User: The target is COX assembly mitochondrial protein from Ectocarpus, and I have a starting binder to improve. All the structures and outcomes we discuss are computed, not measured.
Target: MATLKDGGRNDRLSWSKRAEHRLREELKEIALKRCDDSVAKFAACAREKGMLVVFSCREQNALMNSCLNQHTNEESFDRYKFEREIELHRETQAAKSPSG
Starting binder: PISFEEMEELLRSFLGRHDDDVWSITVLILFRVFAEQAGMSEDEIDELEERLEELLEQGKEDDVIRILARIMARVEARRRRR

Here is the predicted structure of the unmutated complex.
């Protein structure tokens, strides 16, 4: 699939600071869904260990952190922003229908 | 027994190993777990979670940790009464 490429300087649609925050929150929600198994295991450990969670749940925490980082890293966020740009562009064109 | 301030320090150290996005997620998971165990109603949990999300957005990590530590202490007190 071809990526958009511009031969000059891009004043492409840039996300405002507020919009980027919202997109990061959305990505965190997606990551939680993708990592639900490791999240559930950490949460179950926390329920059992109570105050000892900081000592006794380190393995579960490490596995959860690894999974969440995989889906919330900078590359994943850049990809998510690009996908949302395409969705917004498509929605804007559809709203101007027919042929405009 | 662990004092309130010792719990805050332990939580701060534990969470400090996380990247920004991951530690906010971790805090909210722990909050939900312990708030339920403290016997908070769903409405109380939703209200306090919204407050925590505001504090996280404002970068007020110490306030978030203090709230979580207080809830964890409440859970521990309930366990000892049983």
């Amino acid at each position: 699939m071809a990526t958009l490429k511009d031969g000059g300087r891009n004043d492409r649609l840039s996300w405002s600071k507020r919009a980027e925050h919202r997109l990061r929150e959305e990505l965190k929600e997606i990551a939680l869904k993708r990592c639900d198994d490791s999240v559930a295991k950490f949460a179950a450990c926390a329920r059992e260990k109570g105050m000892l969670v900081v000592f006794s749940c380190r393995e579960q925490n490490a596995l959860m952190n690894s999974c969440l980082n995989q889906h919330t890293n900078e590359e994943s966020f850049d990809r998510y922003k690009f996908e949302r740009e395409i969705e917004l562009h498509r929605e804007t064109q559809a709203a101007k229908s027919p042929s405009g | 027994p662990i004092s309130f301030e010792e719990m805050e320090e332990l939580l701060r150290s534990f969470l400090g190993r996380h990247d920004d996005d991951v530690w906010s997620i971790t805090v909210l998971i722990l909050f939900r777990v312990f708030a339920e165990q403290a016997g908070m109603s769903e409405d109380e949990i939703d209200e306090l979670e919204e407050r925590l999300e505001e504090l996280l957005e404002q970068g007020k990590e110490d306030d978030v940790i203090r709230i979580l530590a207080r809830i964890m202490a409440r859970v521990e007190a309930r366990r000892r009464r049983r």
The first step is I2M + Q37E. In the binder, Ile2 sits in the opening loop and packs against the target's Met51. Gln37, on helix 2, lies against the target's Arg47 and hydrogen-bonds to its backbone. What happens?

Expert: Predicted binding is improved, so both changes carry forward into the parent sequence. Glu37 now forms a salt bridge with the target's Arg47, and the neighbouring binder residue Glu36 forms one too. Met2 has no lasting contact of its own. Negative charge facing a positive arginine is the likely benefit, though the two changes were made together and their shares can't be separated.

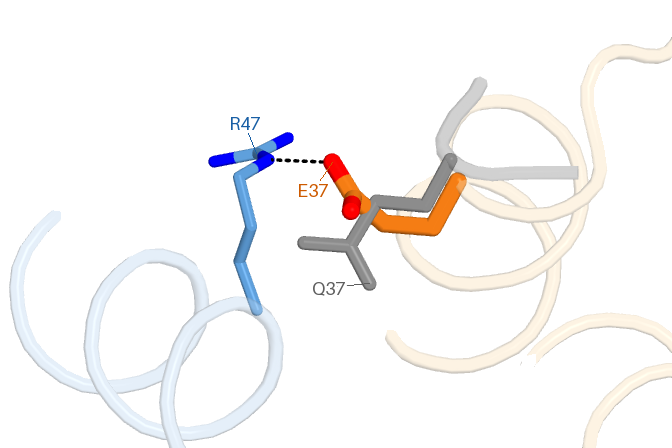
Close-up of Q37E beside the target's Arg47, with the old side chain in gray, the new one in orange and the target's residues in blue. Each close-up shows one of several predicted models, with close polar atoms joined by dashes; the discussion ignores those that don't recur across predictions.

User: Next comes I25M + E49R. Ile25, on helix 2, packs against the target's Lys28, Leu32 and Leu68. Glu49, on helix 3, has no steady contact with the target. Does this help?

Expert: Yes, the new version outperforms the parent sequence in silico and replaces it. Met25 keeps all three of the old contacts and adds the target's Thr72, while Arg49 touches nothing on the target, just like the glutamate before it. A long, flexible, greasy side chain probably suits this patch, but a contribution from E49R can't be ruled out.

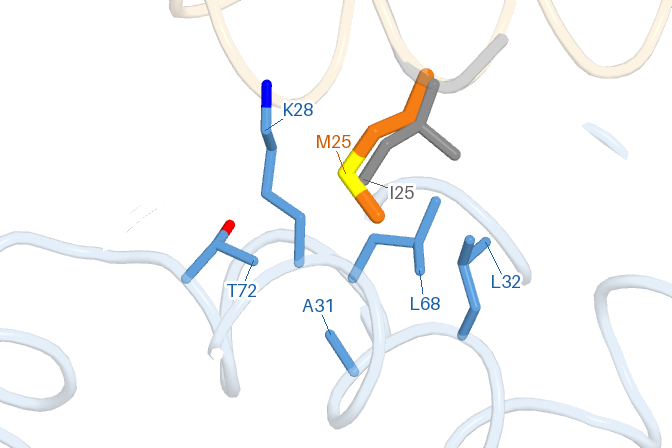
Close-up of I25M with the target's Lys28, Ala31, Leu32, Leu68 and Thr72.

User: Now L15F + H18L. Leu15, on helix 1, makes no steady contact. His18, in the loop after it, hydrogen-bonded to the target's Asn61 and Asn65 in the starting model, but has no lasting contact in the current one. Is a greasier pair better?

Expert: It is expected to hurt, so the parent sequence stays. Leu18 only grazes Asn61 and Asn65, and Phe15 still doesn't reach the target. Nearby, the binder's Phe14 loses its contacts with the target's Phe42 and Arg58. One plausible reason is that leucine's side chain can't hydrogen-bond to the asparagines, though L15F may share the blame.

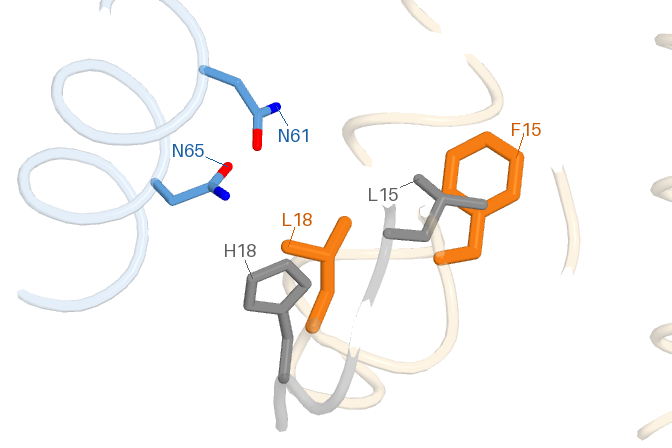
Close-up of L15F and H18L near the target's Asn61 and Asn65.

User: What about M72L + E76D, both on helix 4? Met72 lightly touches the target's Gly50, Met51 and Val53, and Glu76 packs against Met51.

Expert: Predicted binding is essentially unchanged, and the parent sequence is kept. Leu72 rests more firmly on Gly50 and Met51, Asp76 still reaches Met51, and the binder's Arg79 picks up a hydrogen bond to the backbone of the target's Glu48. Both swaps preserve the character of the side chain, greasy for greasy and acid for acid, which may be why so little shifts.

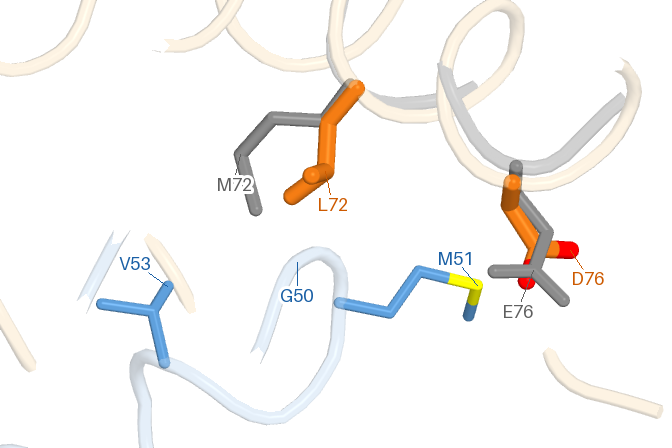
Close-up of M72L and E76D with the target's Gly50, Met51 and Val53.

User: The next step is L10A + E53V. Leu10, on helix 1, packs against the target's Val54 and Phe55. Glu53, on helix 3, has no steady target contact. Does trimming that leucine cost anything?

Expert: Very little, by this prediction: the result is on a par with the parent sequence, which remains in place. Ala10 just grazes Val54, and Val53 of the binder touches nothing on the target. Meanwhile the binder's Met2 moves onto Phe55, which may make up for some of the lost greasy surface.

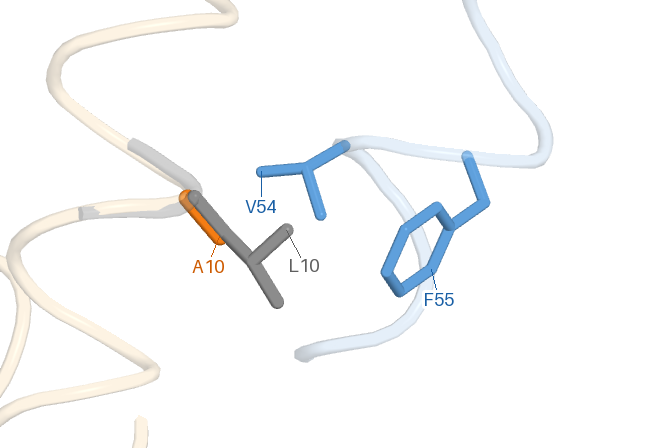
Close-up of L10A with the target's Val54 and Phe55.

User: Then M72L + R74A. The leucine at 72 returns, now paired with a change at Arg74, a helix 4 residue without steady target contact.

Expert: Again there is no real difference in predicted binding, and the parent sequence stands. Leu72 packs on the target's Gly50 and Met51 as before, and Ala74 makes no contact. Losing the charge at 74 probably matters little because that side chain wasn't engaging the target.

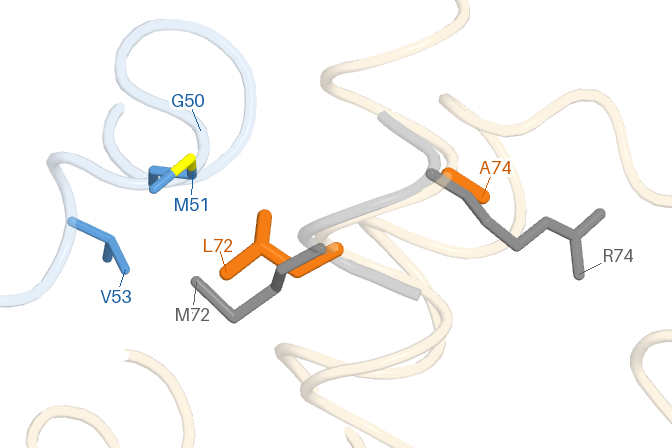
Close-up of M72L and R74A with the target's Gly50, Met51 and Val53.

User: Now two neighbours on helix 2, M25Q + T26L. Met25 packs on the target's Lys28, Leu32, Leu68 and Thr72. Thr26 packs on Phe42 and Met64 and hydrogen-bonds to Asn65. One position turns polar, the other greasy.

Expert: This step underperforms in silico by a wide margin, so neither change is kept. Gln25 gains a hydrogen bond to the backbone of the target's Lys28 but loses Leu32 and Thr72. Leu26 holds only Phe42, giving up Met64 and the bond to Asn65. A polar group among greasy neighbours and a lost hydrogen bond could each contribute, and this step can't say which matters more.

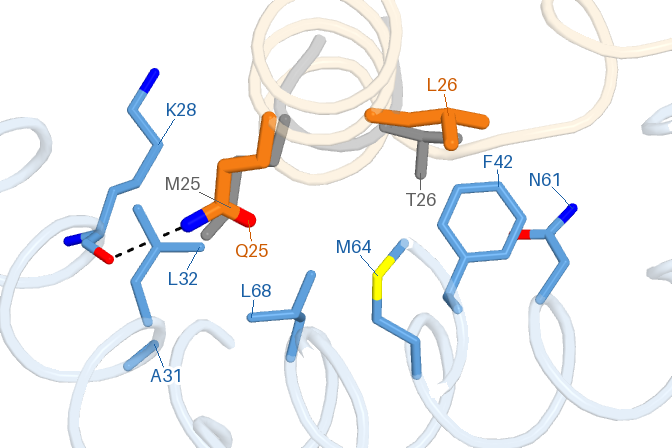
Close-up of M25Q and T26L with the target's Lys28, Ala31, Leu32, Phe42, Asn61, Met64 and Leu68.

User: Consider L10W + M25E. Leu10 packs on the target's Val54 and Phe55, and Met25 on Lys28, Leu32, Leu68 and Thr72. Could a glutamate pair with Lys28?

Expert: It does pair, yet predicted binding is sharply reduced and the parent sequence stays. Glu25 forms the salt bridge with the target's Lys28 but drops Leu32, Leu68 and Thr72. Trp10 keeps both of leucine's contacts. Burying a charge beside greasy residues likely costs more than the salt bridge returns, though the bulky tryptophan may also play a part.

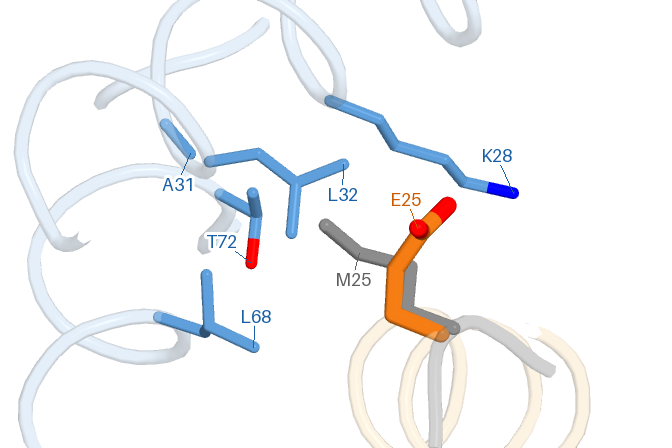
Close-up of M25E with the target's Lys28, Ala31, Leu32, Leu68 and Thr72.

User: Back to helix 4 with E76Q + R79Y. Glu76 packs on the target's Met51, and Arg79 hydrogen-bonds to the backbone of Arg47.

Expert: Predicted binding is reduced, and the parent sequence is retained. Gln76 still packs on Met51, but Tyr79 has no steady contact, so the hydrogen bond to the target's Arg47 is gone. The binder's Phe14 and Phe34 also each lose a contact. The missing bond from Arg79 is the clearest candidate, although E76Q also removes a negative charge.

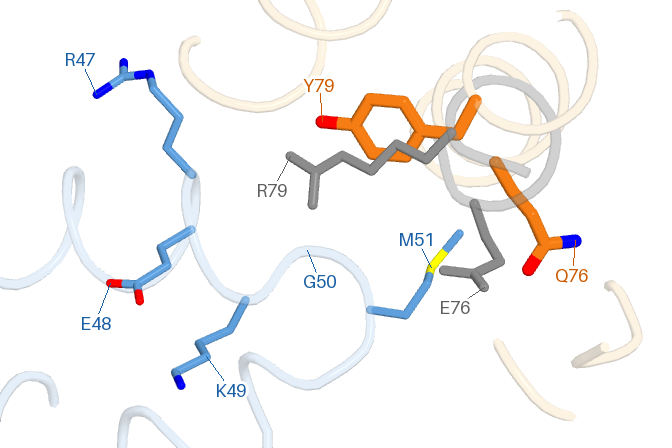
Close-up of E76Q and R79Y with the target's Arg47, Glu48, Lys49, Gly50 and Met51.

User: How about F14H + M72Q? Phe14, on helix 1, packs on the target's Phe42, Val54, Arg58 and Asn61. Met72 lightly touches Gly50, Met51 and Val53.

Expert: That is expected to hurt badly, and nothing is carried forward. His14 keeps only the target's Val54, while Gln72 packs on Gly50 and Met51. Histidine is smaller and more polar than phenylalanine, so it probably fills this greasy site poorly. The share due to M72Q isn't isolated.

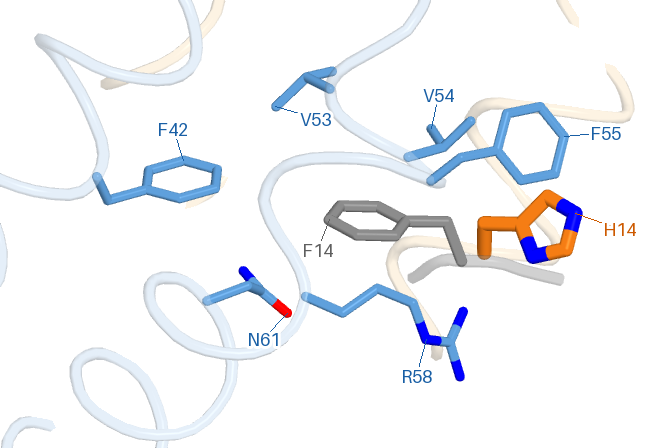
Close-up of F14H with the target's Phe42, Val53, Val54, Phe55, Arg58 and Asn61.

User: Next, V33I + E37D on helix 2. Val33 packs on the target's Ala43, Ala46 and Arg47, and Glu37 has its salt bridge with Arg47. Both look like gentle swaps.

Expert: Even so, the pair underperforms the parent sequence in silico, and that sequence is kept. Ile33 holds the same three contacts as valine, but Asp37 only brushes the target's Arg47, and its salt bridge disappears. Aspartate carries the same charge on a shorter side chain, so reach is the likely problem, with some doubt left over Ile33's extra bulk.

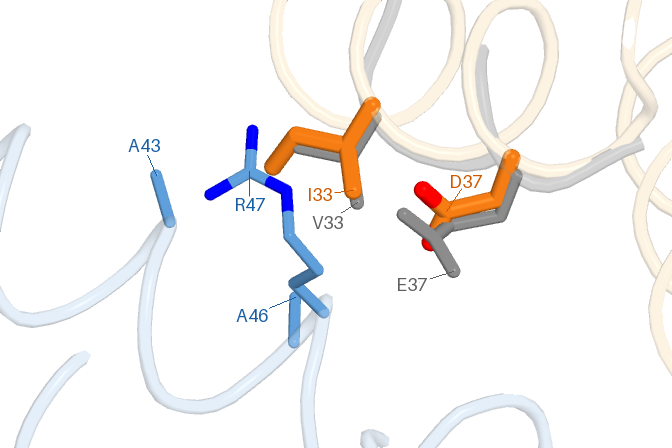
Close-up of V33I and E37D with the target's Ala43, Ala46 and Arg47.

User: Now L11F + F14I, both on helix 1. Leu11 only grazes the target's Val54, whereas Phe14 packs on Phe42, Val54, Arg58 and Asn61. Is a greasy isoleucine enough at 14?

Expert: Apparently not: predicted binding falls a long way, and the parent sequence holds. Ile14 keeps Val54 alone, and Phe11 makes only light contact with the target's Val53 and Val54. Isoleucine is greasy but smaller and not aromatic, so it likely leaves part of the site unfilled. L11F could add to the loss.

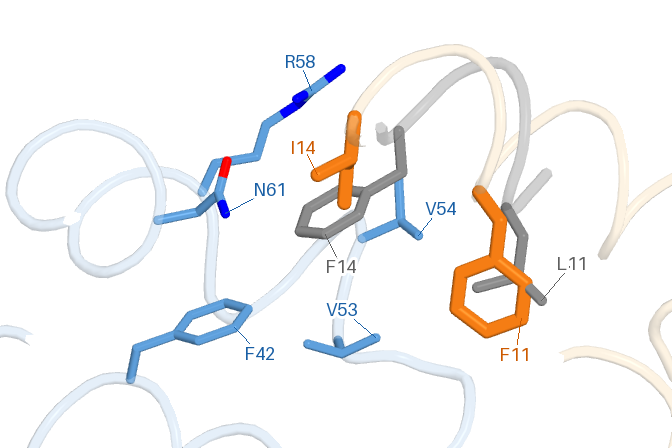
Close-up of L11F and F14I with the target's Phe42, Val53, Val54, Arg58 and Asn61.

User: And F14V + V33L? This replaces the same Phe14, along with Val33, which packs on the target's Ala43, Ala46 and Arg47.

Expert: Another large drop in predicted binding, so both changes are set aside. Val14 is left with Val54 only, and Leu33 with Ala43 only. Elsewhere, the binder's Glu36 loses its salt bridge with the target's Arg47. Valine's small size at 14 is a likely cause, but the poorer contacts of Leu33 may matter too.

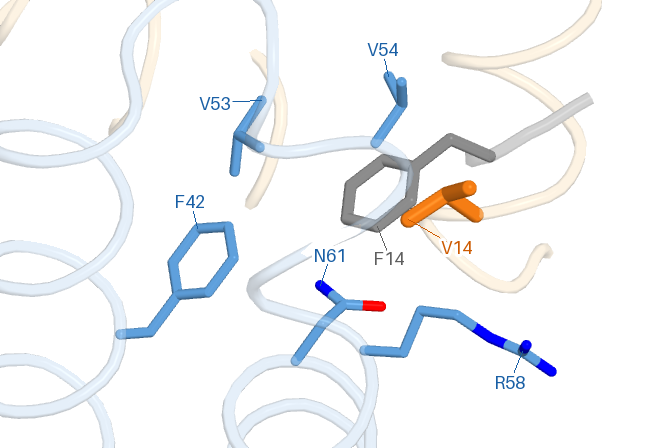
Close-up of F14V with the target's Phe42, Val53, Val54, Arg58 and Asn61.

User: What of V22Y + I29K, both on helix 2? Val22 packs on the target's Asn65, Leu68 and Asn69, and Ile29 on Val39, Phe42 and Met64.

Expert: The modelled outcome is much worse than the parent sequence, which stays. Tyr22 loses Leu68, and Lys29 loses Met64 while still lying against the target's Val39 and Phe42. A positive charge set among greasy residues is a probable source of trouble, though the larger Tyr22 can't be cleared.

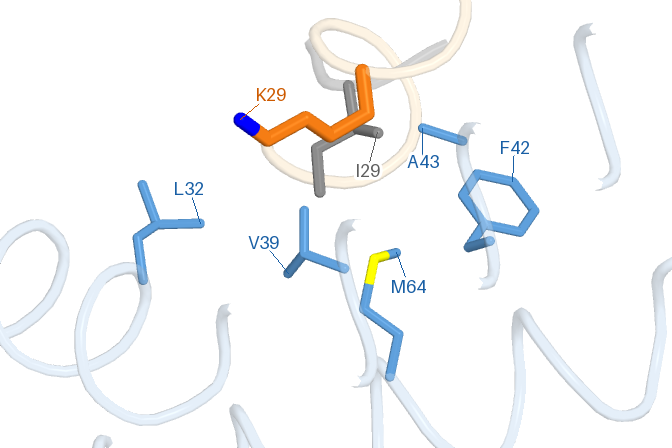
Close-up of I29K with the target's Leu32, Val39, Phe42, Ala43 and Met64.

User: Then F34A + M72L. Phe34, on helix 2, packs on the target's Ala46, Gly50 and Val53, so this removes a large aromatic ring. Met72 makes its usual light contacts.

Expert: Surprisingly, predicted binding is about the same, and the parent sequence is kept. Ala34 touches nothing on the target. Leu72 packs on Met51, the binder's Leu30 shifts from Phe42 to Val53, and Leu11 settles on Val54. These new contacts may offset the loss, but they don't fully explain why so large a trim costs so little.

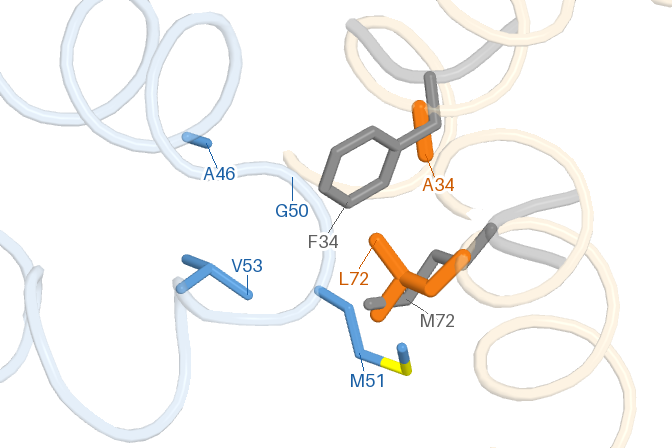
Close-up of F34A and M72L with the target's Ala46, Gly50, Met51 and Val53.

User: Next is E36D + M72R. Glu36, on helix 2, forms a salt bridge with the target's Arg47, and Met72 lightly touches Gly50, Met51 and Val53.

Expert: This one is expected to hurt, so the parent sequence remains. Asp36 loses the salt bridge and has no steady contact, while Arg72 packs on the target's Gly50 and Met51. The shorter acid probably falls short of Arg47, but the added positive charge at 72 may also count against the design.

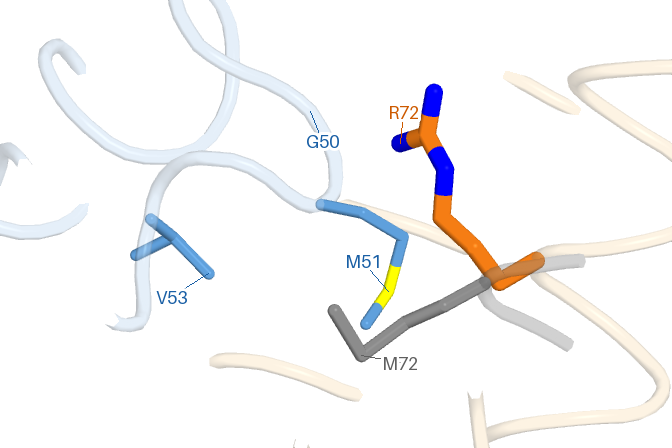
Close-up of M72R with the target's Gly50, Met51 and Val53.

User: Now M25L + I29V on helix 2. Met25 packs on the target's Lys28, Leu32, Leu68 and Thr72, and Ile29 on Val39, Phe42 and Met64. Both positions stay greasy.

Expert: The prediction shows no meaningful change, and the parent sequence stays. Leu25 gives up only Thr72, and Val29 only Met64. Keeping both side chains greasy likely preserves most of what matters. It also suggests that touching Thr72 is not, by itself, what makes Met25 work.

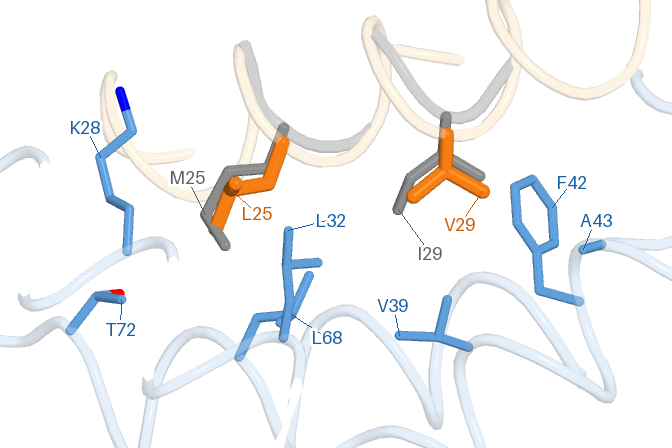
Close-up of M25L and I29V with the target's Lys28, Leu32, Val39, Phe42, Ala43, Leu68 and Thr72.

User: So which design is the best overall, and what does it differ by?

Expert: It is the parent sequence set at the second step, with I2M, I25M, Q37E and E49R relative to the starting binder. It is predicted to bind better than the start, though whether it binds in reality is unknown.
Best design: PMSFEEMEELLRSFLGRHDDDVWSMTVLILFRVFAEEAGMSEDEIDELRERLEELLEQGKEDDVIRILARIMARVEARRRRR

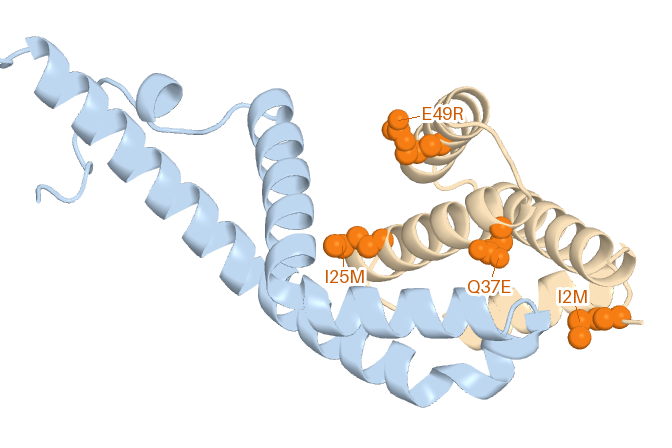
The whole final complex, with the target in pale blue, the binder in pale orange and the side chains that differ from the start, at positions 2, 25, 37 and 49, as orange spheres.

User: What does this target want from a binder, then?

Expert: The predictions favor a greasy face on helices 1 and 2, edged with well-placed charge. Position 14 gives the most consistent signal: Phe14 spans the target's Phe42, Val54, Arg58 and Asn61, and histidine, isoleucine and valine each came with a large predicted loss, although always alongside another change. A large aromatic is the safest choice there.

Position 25 faces Lys28, Leu32 and Leu68 and favors methionine or leucine; avoid glutamine and glutamate, even though each finds a polar partner in Lys28. Position 29 should also stay greasy, since valine was tolerated while lysine appeared in a poor pair. Keeping Thr26, which can both pack and hydrogen-bond, looks prudent.

Around the target's Arg47, the predictions favor glutamate at 36 and 37. Aspartate lost the salt bridge at either position, so length seems to matter as well as charge. Arg79 is worth keeping for its hydrogen bond to the target's backbone.

Other positions are more forgiving. Leucine does as well as methionine at 72, while glutamine and arginine there appeared only in losing pairs. Alanine was tolerated at 10 and at 34, each time in a pair, so a large contact in the model isn't always one the prediction depends on. Because nearly every lesson comes from paired changes, testing them singly would be the way to firm them up.